User: Which surface of the putative 6-carboxy-5,6,7,8-tetrahydropterin synthase (QueD) from Pyrococcus abyssi does this antibody Fv cover?

Target: MKRVVSIKRRIYWTKEFDSSHFLELEYESKCRRLHGHTYRVEVEIEGEPNEHGMIFDFNHLSELIKTLDHKVIVSEKWVRYEEGYVLIEKNDKLLKLPRSEVVVIDKPNVTAEYIAEWISERILENAGENVREIRVRVWEDPRSYAEITLTLKPQGS

Starting Fv: VH: QVQLVESGGGVVQPGRSLRLSCTASGFLFSSYRMHWVRQAPAKGLEWVATISYDASKKQYADSVEGRFTFSRDNSQDTLYLQLNSLRPEDTAVYYCAKIWYTFEWYFDSWGQGTMVTVSS VL: AIRMTQSPSSFSASTGDRVTITCRASKGISNWVAWYQQKSGKAPKFLIYKASTLQSGVPSRFSGSGSGTDFTLTINSLQSEDFATYYCQQRASYPLTFGQGTRVEIT

Structure prediction before any mutation:
Amino acid sequence: MKRVVSIKRRIYWTKEFDSSHFLELEYESKCRRLHGHTYRVEVEIEGEPNEHGMIFDFNHLSELIKTLDHKVIVSEKWVRYEEGYVLIEKNDKLLKLPRSEVVVIDKPNVTAEYIAEWISERILENAGENVREIRVRVWEDPRSYAEITLTLKPQGS
Amino acid sequence: QVQLVESGGGVVQPGRSLRLSCTASGFLFSSYRMHWVRQAPAKGLEWVATISYDASKKQYADSVEGRFTFSRDNSQDTLYLQLNSLRPEDTAVYYCAKIWYTFEWYFDSWGQGTMVTVSS
Amino acid sequence: AIRMTQSPSSFSASTGDRVTITCRASKGISNWVAWYQQKSGKAPKFLIYKASTLQSGVPSRFSGSGSGTDFTLTINSLQSEDFATYYCQQRASYPLTFGQGTRVEIT
């Protein structure tokens, strides 16, 4: 078709997961208390099909989000590790939880923005040269989300 | 896609110093805890040191505590390991390594290694 | 520090053999064990985490098992590319520690 200038291809994927967290804040807020959300994550990936005809494998996204589901998400800054346990000390809390029940993220806080960043980075690790853009939205309630977009440089530039 | 490239190894006399470097690409380096692991000739693997994503937390193996200093430059995606007061038993290939999940301390990516030889 | 003891330290095998390597921890570490393969002159290659979960791209002839203090790496029907040294590693606490290695040699 001579009228077509270019083709852009995107895939879309979404899943919910249940997690607990708290925020480190300098001011009083109920968000400083341990509490839960049903998060919804939306992922869009733009690119070209690889040798298998996929831009990105949806199974990888499903496995990644399973690692967050039914977990307590905490900042690496608040934790120590002890023989299969995570010790969490912040905001007058002292928690000792089995390591399997905790997700420790390398971020200074556990905001929707940082959760979205963390997810986008793990997607990037498994993205081939065929991927040009990764977009992640994290909804912590039905009305608000945080979004991260990673735009990838073409190979060889 | 993840690449880790070590450099700075060499042959030195006991008591001298070296600075090892590791350059990283293919991931958001400033968001990952990093490690050094070494292997003496014809020997097993020995964990050496770890550094948090922002360099605020560091831990060292007892064998190198007080002599080695781990640092990172997140603007250059580079790790440094300062090796001071080197001993013959520090002779090894030194690898930098990355973990994938923060609570999963397995090393999913390794560099090619750089050789440090301490002999008179 | 948690000590990881592998056995055997080496042994000879032929292509097609079933190979079993064991690793014992000095303390209970649940399933916080990883396994690595290292060929001569190369960096270690990650094989198994959580004692039994294969990393993506690892051939299905590899399997891991165990919990607590006793762990096993098994290669069902050894291939020529599997002649290497294998290490277990505990991930329960710092300092992170490895087994001394098991060298699988060709007969």

Expert: It covers the target helix bearing E121, R122 and E125, the strand and loop from V103 to K107, and a neighboring patch with E76, K77, Y81, E83 and R99. Numbering is sequential along each chain, with no antibody scheme. The structures and effects described here are all model predictions, untested by experiment.

User: What does heavy-chain S109H do?

Expert: It scores far below the starting design, which remains the incumbent, the best so far. This CDR-H3 serine has no lasting target contact, yet with histidine the Fv cannot be placed reliably. The contacts do not explain why.

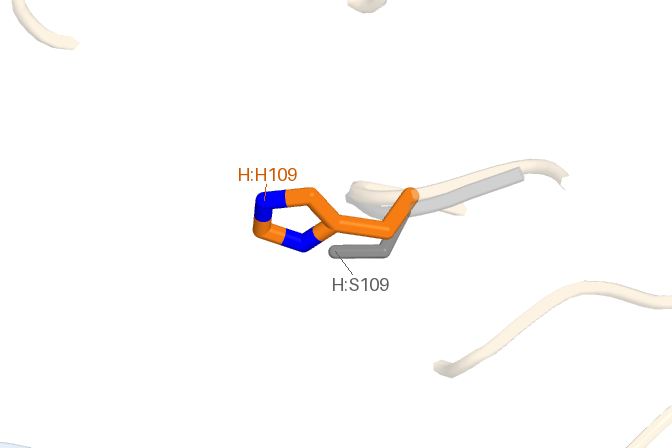
Heavy-chain S109H, with the old side chain gray and the new one orange; target residues, blue in the close-ups, are too distant to appear here. Throughout, dashed lines are the polar contacts of just the one model drawn; the text counts only contacts that most of the models share.

User: What about heavy-chain L28Y?

Expert: It is predicted to be strongly deleterious. Leucine in CDR-H1 rests against target E121, while the tyrosine candidate has no dependable binding mode. The ring may be too bulky for this spot.

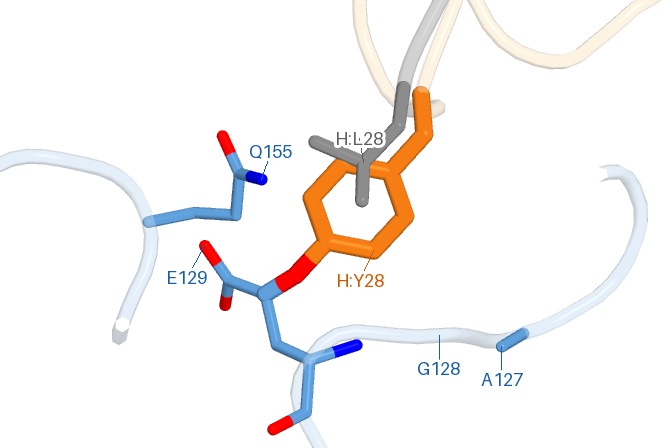
Heavy-chain L28Y, with target A127, G128, E129 and Q155.

User: And heavy-chain S109Y?

Expert: This candidate scores above the incumbent and replaces it. Unlike serine, tyrosine just grazes target E125, and heavy-chain K57 now packs against target E76. With so little direct contact, the benefit may come from supporting the loop.

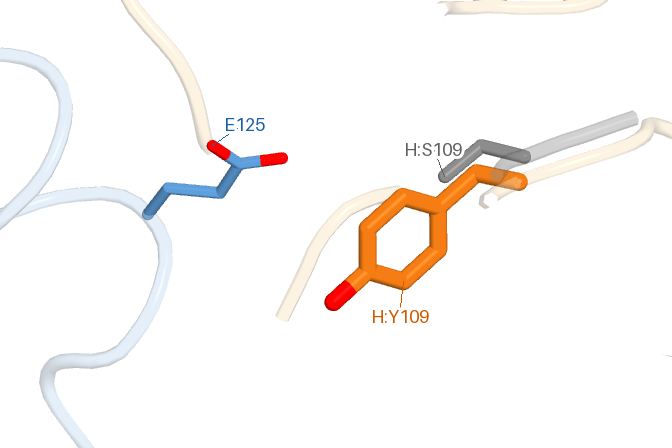
Heavy-chain S109Y, with target E125.

User: How does heavy-chain W105H fare?

Expert: It is predicted to weaken binding greatly. This CDR-H3 tryptophan lies against target Y81 and R99 in the starting design but has no consistent contact in the incumbent. Histidine leaves the docking uncertain, perhaps because the larger ring helps shape the loop.

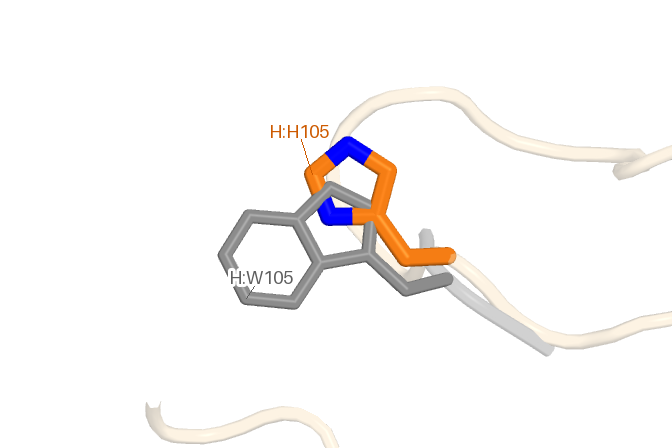
Heavy-chain W105H, with no target residue near enough to show.

User: What happens with light-chain R91Y?

Expert: It is predicted to be neutral, so the incumbent stays. Either residue at this CDR-L3 position hydrogen-bonds to target R99 through its backbone. Tyrosine removes a positive charge beside R99, and heavy-chain K98 and W100 gain packing on target E125, with no net benefit.

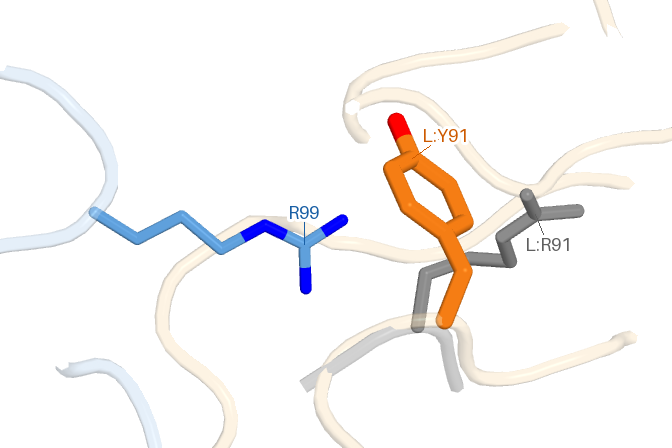
Light-chain R91Y, with target R99.

User: And heavy-chain L28S?

Expert: It scores far below the incumbent, whose leucine nestles against target E121, L124 and L150. With serine, no convincing complex emerges. A small polar side chain probably offers too little nonpolar surface.

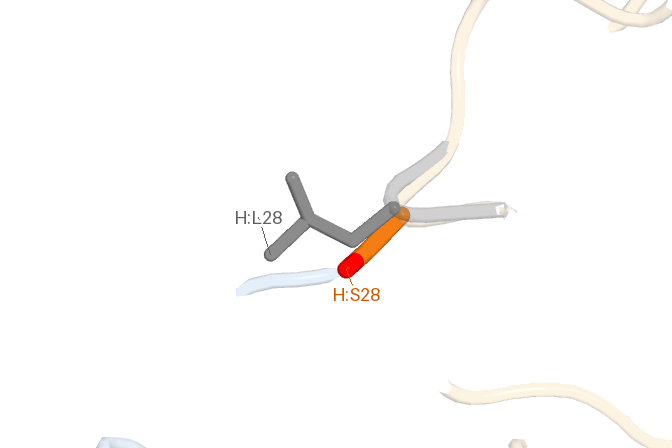
Heavy-chain L28S, with no target residue in range.

User: What does heavy-chain L28K do?

Expert: It scores about level with the incumbent and is not kept. Lysine retains packing on target E121 and forms salt bridges to E117 and E121 as the pose shifts. It also leaves target L124 and L150 and approaches the positive K107, so gains and costs may cancel.

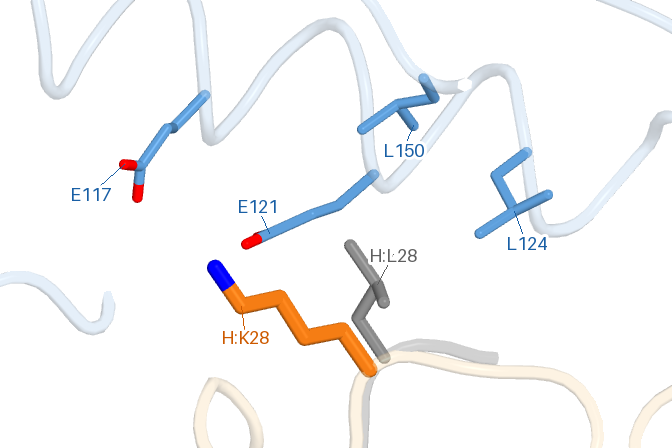
Heavy-chain L28K, with target E117, E121, L124 and L150.

User: How about heavy-chain L28V?

Expert: The mutation is predicted to be beneficial and is carried forward. Valine keeps the contact with target E121 while giving up L124 and L150. A compact aliphatic group seems to suit the site, though the contacts alone do not explain its lead over leucine.

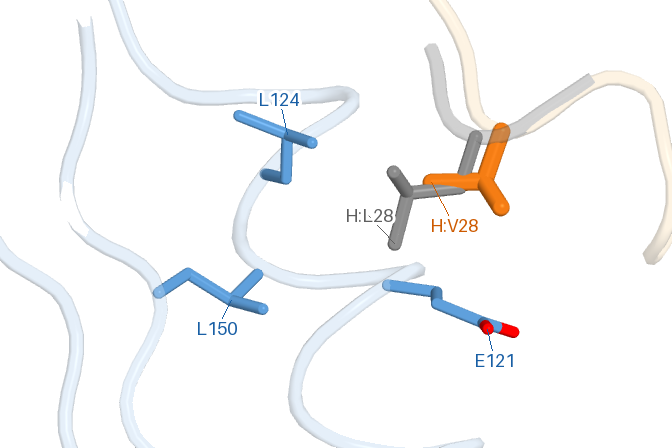
Heavy-chain L28V, with target E121, L124 and L150.

User: What comes of heavy-chain Y32H?

Expert: It is predicted to be neutral, and tyrosine stays. Histidine preserves this CDR-H1 position's hydrogen bond to target E125 but loses the packing on R122. New contacts from heavy-chain Y101 to target R99 and heavy-chain T102 to target Y81 may compensate.

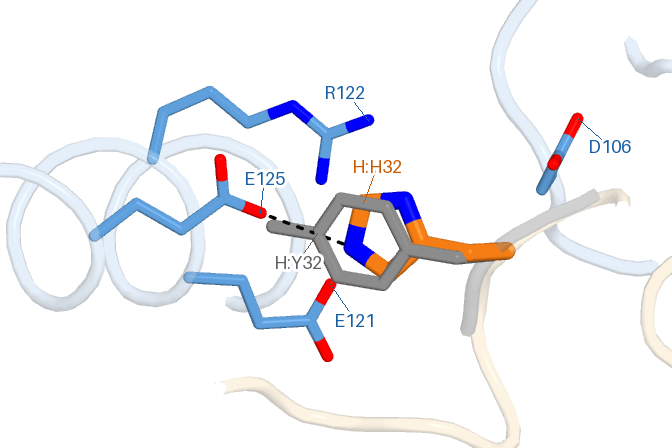
Heavy-chain Y32H, with target D106, E121, R122 and E125.

User: And heavy-chain V28D?

Expert: This candidate scores far below the incumbent. Valine's contact with target E121 gives way to an unsettled complex. Aspartate would put a negative charge beside that glutamate and remove nonpolar surface, both plausible costs.

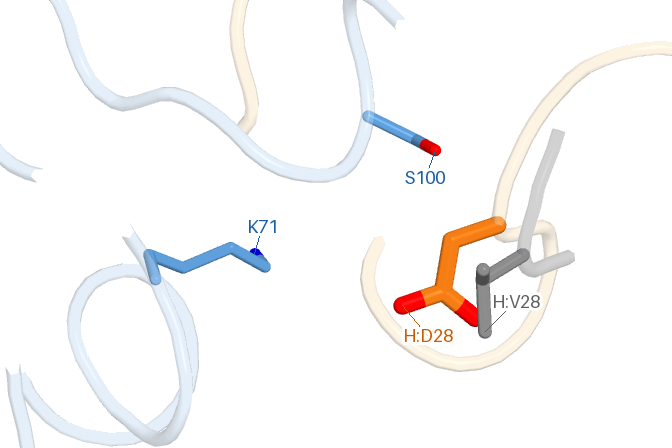
Heavy-chain V28D, with target K71 and S100.

User: What is the effect of heavy-chain W100L?

Expert: It is predicted to weaken binding sharply. This CDR-H3 tryptophan touches target R122 and E125 in the starting design but holds no stable contact in the incumbent. Leucine yields no reliable pose, which may reflect a structural role for the ring.

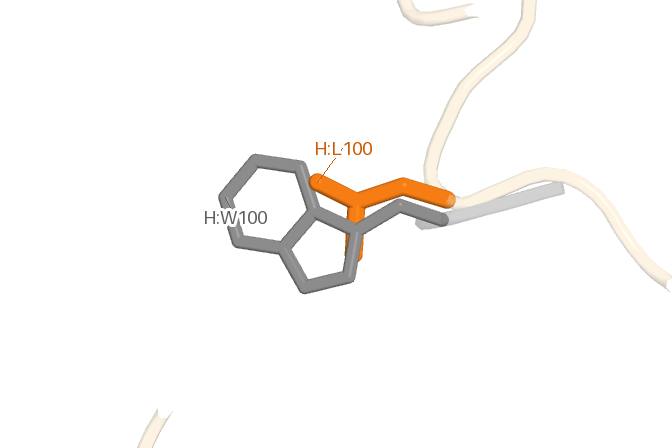
Heavy-chain W100L, with no target residue close enough to appear.

User: How does heavy-chain F103N compare?

Expert: It scores above the incumbent and takes its place. Phenylalanine in CDR-H3 packs against target V103 and W118, whereas asparagine hydrogen-bonds to the backbone of target V104. Heavy-chain Y53 also gains contact with target K77. An amide can pair with a strand's exposed backbone, which may suit this spot better than a ring.

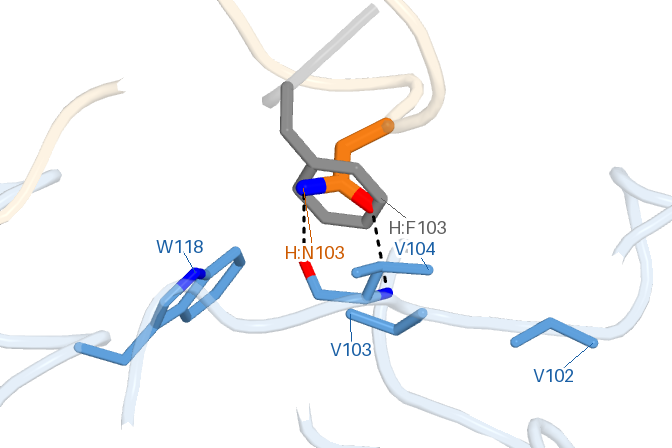
Heavy-chain F103N, with target V102, V103, V104 and W118.

User: What about heavy-chain T102K?

Expert: It is predicted to be deleterious. Threonine in CDR-H3 rests on target Y81, while lysine forms a salt bridge to target E63 in a shifted pose. Heavy-chain Y101 gains packing on the helix, but heavy-chain Y32 loses its bond to the target E121 backbone and heavy-chain Y53 leaves target K77. The rearrangement apparently costs more than it returns.

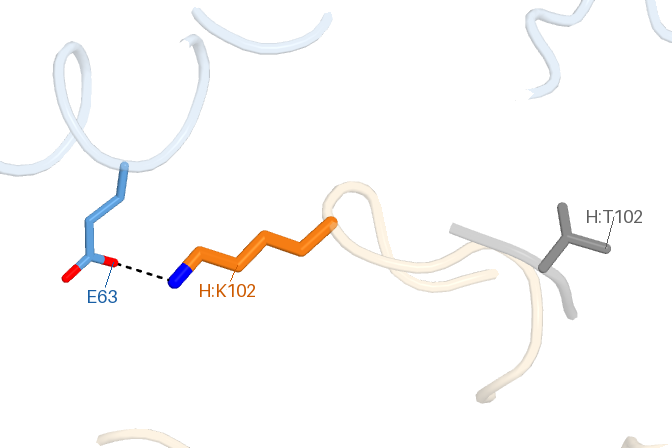
Heavy-chain T102K, with target E63.

User: And heavy-chain T102S?

Expert: It scores slightly above the incumbent and is kept. Serine trades the contact with target Y81 for packing on V104 and hydrogen bonds to D106 through both backbone and side chain. Light-chain W32 also meets target G84. Dropping the methyl group may let the hydroxyl settle closer to the target aspartate.

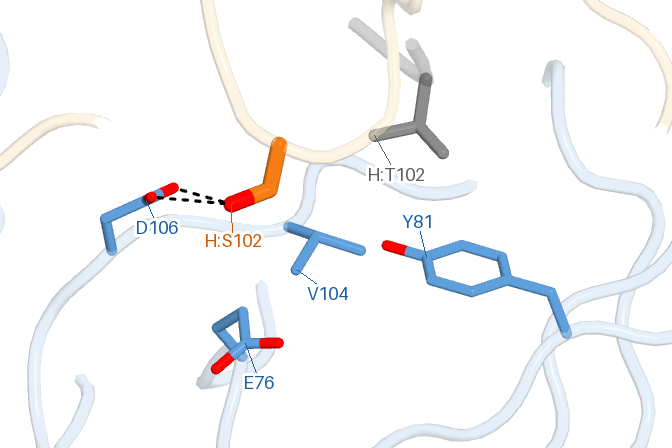
Heavy-chain T102S, with target E76, Y81, V104 and D106.

User: What do light-chain W32Y, R91Y and A92Y do together?

Expert: They are predicted to strengthen binding, and all are carried forward. In CDR-L1, light-chain Y32 lies against target R99, where tryptophan touches G84. Light-chain Y91 removes the like charge near target R99, and light-chain Y92 adds packing on target E83 and G84 plus a hydrogen bond to the E83 backbone. Both CDR-L3 positions keep their backbone bonds to target R99. No single mutation can take the credit, and R91Y alone is neutral in an earlier background.

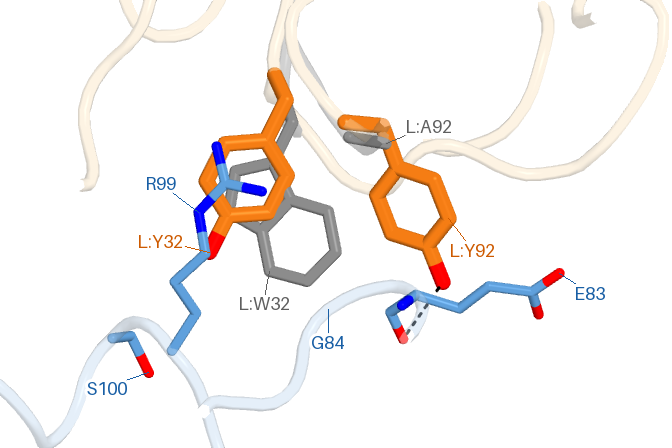
Light-chain A92Y and W32Y, with target E83, G84, R99 and S100.

User: How does heavy-chain Y53Q fare?

Expert: It scores slightly below the incumbent. Tyrosine in CDR-H2 spans target D106 and K107, but glutamine reaches only D106. The salt bridge from heavy-chain D54 to target K77 and the hydrogen bond from heavy-chain Y32 to target E125 also disappear. The broad ring probably covers this loop a little better.

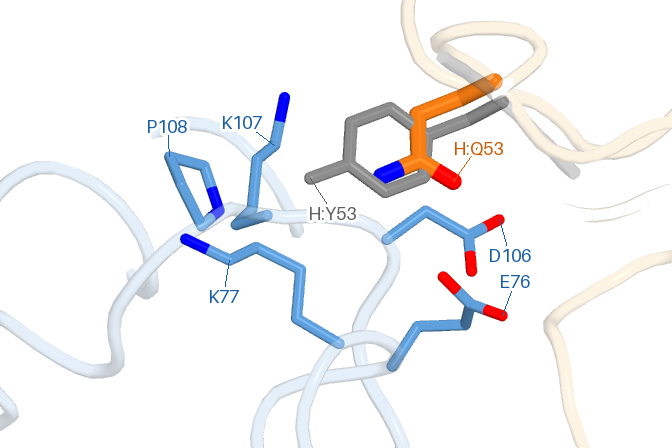
Heavy-chain Y53Q, with target E76, K77, D106, K107 and P108.

User: What happens with heavy-chain S31N?

Expert: It is predicted to weaken binding. Serine in CDR-H1 hydrogen-bonds to both target K107 and E121. Asparagine bonds to and leans on E121 but loses K107. Despite added contacts elsewhere, the small hydroxyl seems the better fit between these charges.

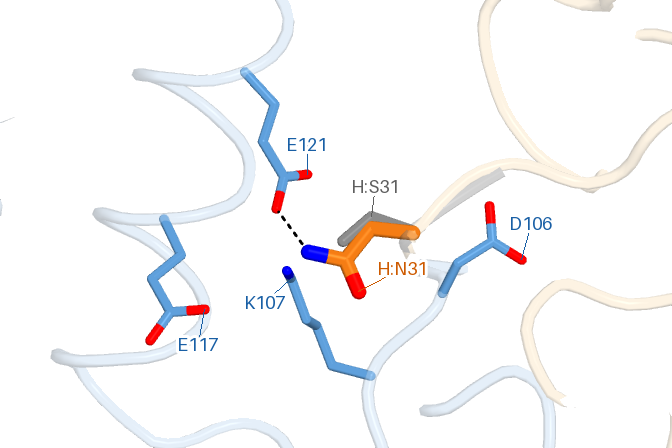
Heavy-chain S31N, with target D106, K107, E117 and E121.

User: And light-chain Y92R?

Expert: It is predicted to be neutral, so the incumbent stands. Arginine keeps the backbone hydrogen bond to target R99 but loses tyrosine's contacts with E83 and G84. Those may be dispensable, or offset by heavy-chain Q1 bonding to target E129 and heavy-chain Y53 packing on target E76 and K77.

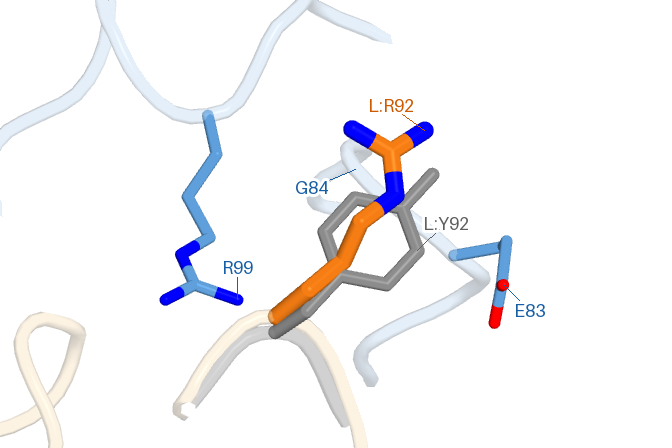
Light-chain Y92R, with target E83, G84 and R99.

User: Which candidate is best overall?

Expert: The one with heavy-chain L28V, T102S, F103N and S109Y and light-chain W32Y, R91Y and A92Y. It scores far above the starting design, and its interface is predicted with confidence.

Its sequence is: VH: QVQLVESGGGVVQPGRSLRLSCTASGFVFSSYRMHWVRQAPAKGLEWVATISYDASKKQYADSVEGRFTFSRDNSQDTLYLQLNSLRPEDTAVYYCAKIWYSNEWYFDYWGQGTMVTVSS VL: AIRMTQSPSSFSASTGDRVTITCRASKGISNYVAWYQQKSGKAPKFLIYKASTLQSGVPSRFSGSGSGTDFTLTINSLQSEDFATYYCQQYYSYPLTFGQGTRVEIT

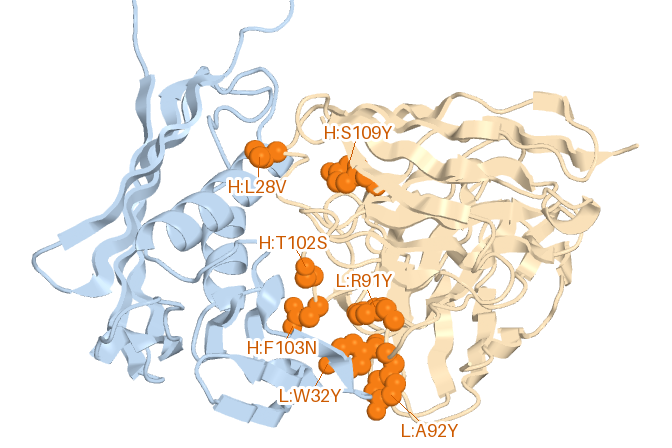
The whole final complex, with the target pale blue, the binder pale orange and side chains that differ from the start as orange spheres.

User: What does this target want from a binder?

Expert: Along the helix, the predictions favor a compact aliphatic residue at heavy-chain 28 against target E121, and a serine at heavy-chain 31 linking target E121 and K107. Heavy-chain 32 accepts tyrosine or histidine as a partner for target E125. Against the strand and loop, they favor small polar side chains, asparagine at heavy-chain 103 and, narrowly, serine at 102, with a slight preference for tyrosine at heavy-chain 53.

Around target R99 and E83, they favor tyrosines at light-chain 32, 91 and 92 as a set, though 92 tolerates arginine. Modelled salt bridges join heavy-chain R33 and K57 to target E76, heavy-chain D54 to target K77, heavy-chain K98 to target E125 and light-chain K27 to target E83, but no mutation tests them directly.

The predictions also favor keeping heavy-chain W100, W105 and Y109, even when their contacts look sparse. In the heavy chain, they argue against tyrosine, serine or aspartate at 28, asparagine at 31, leucine at 100, lysine at 102, and histidine at 105 or 109.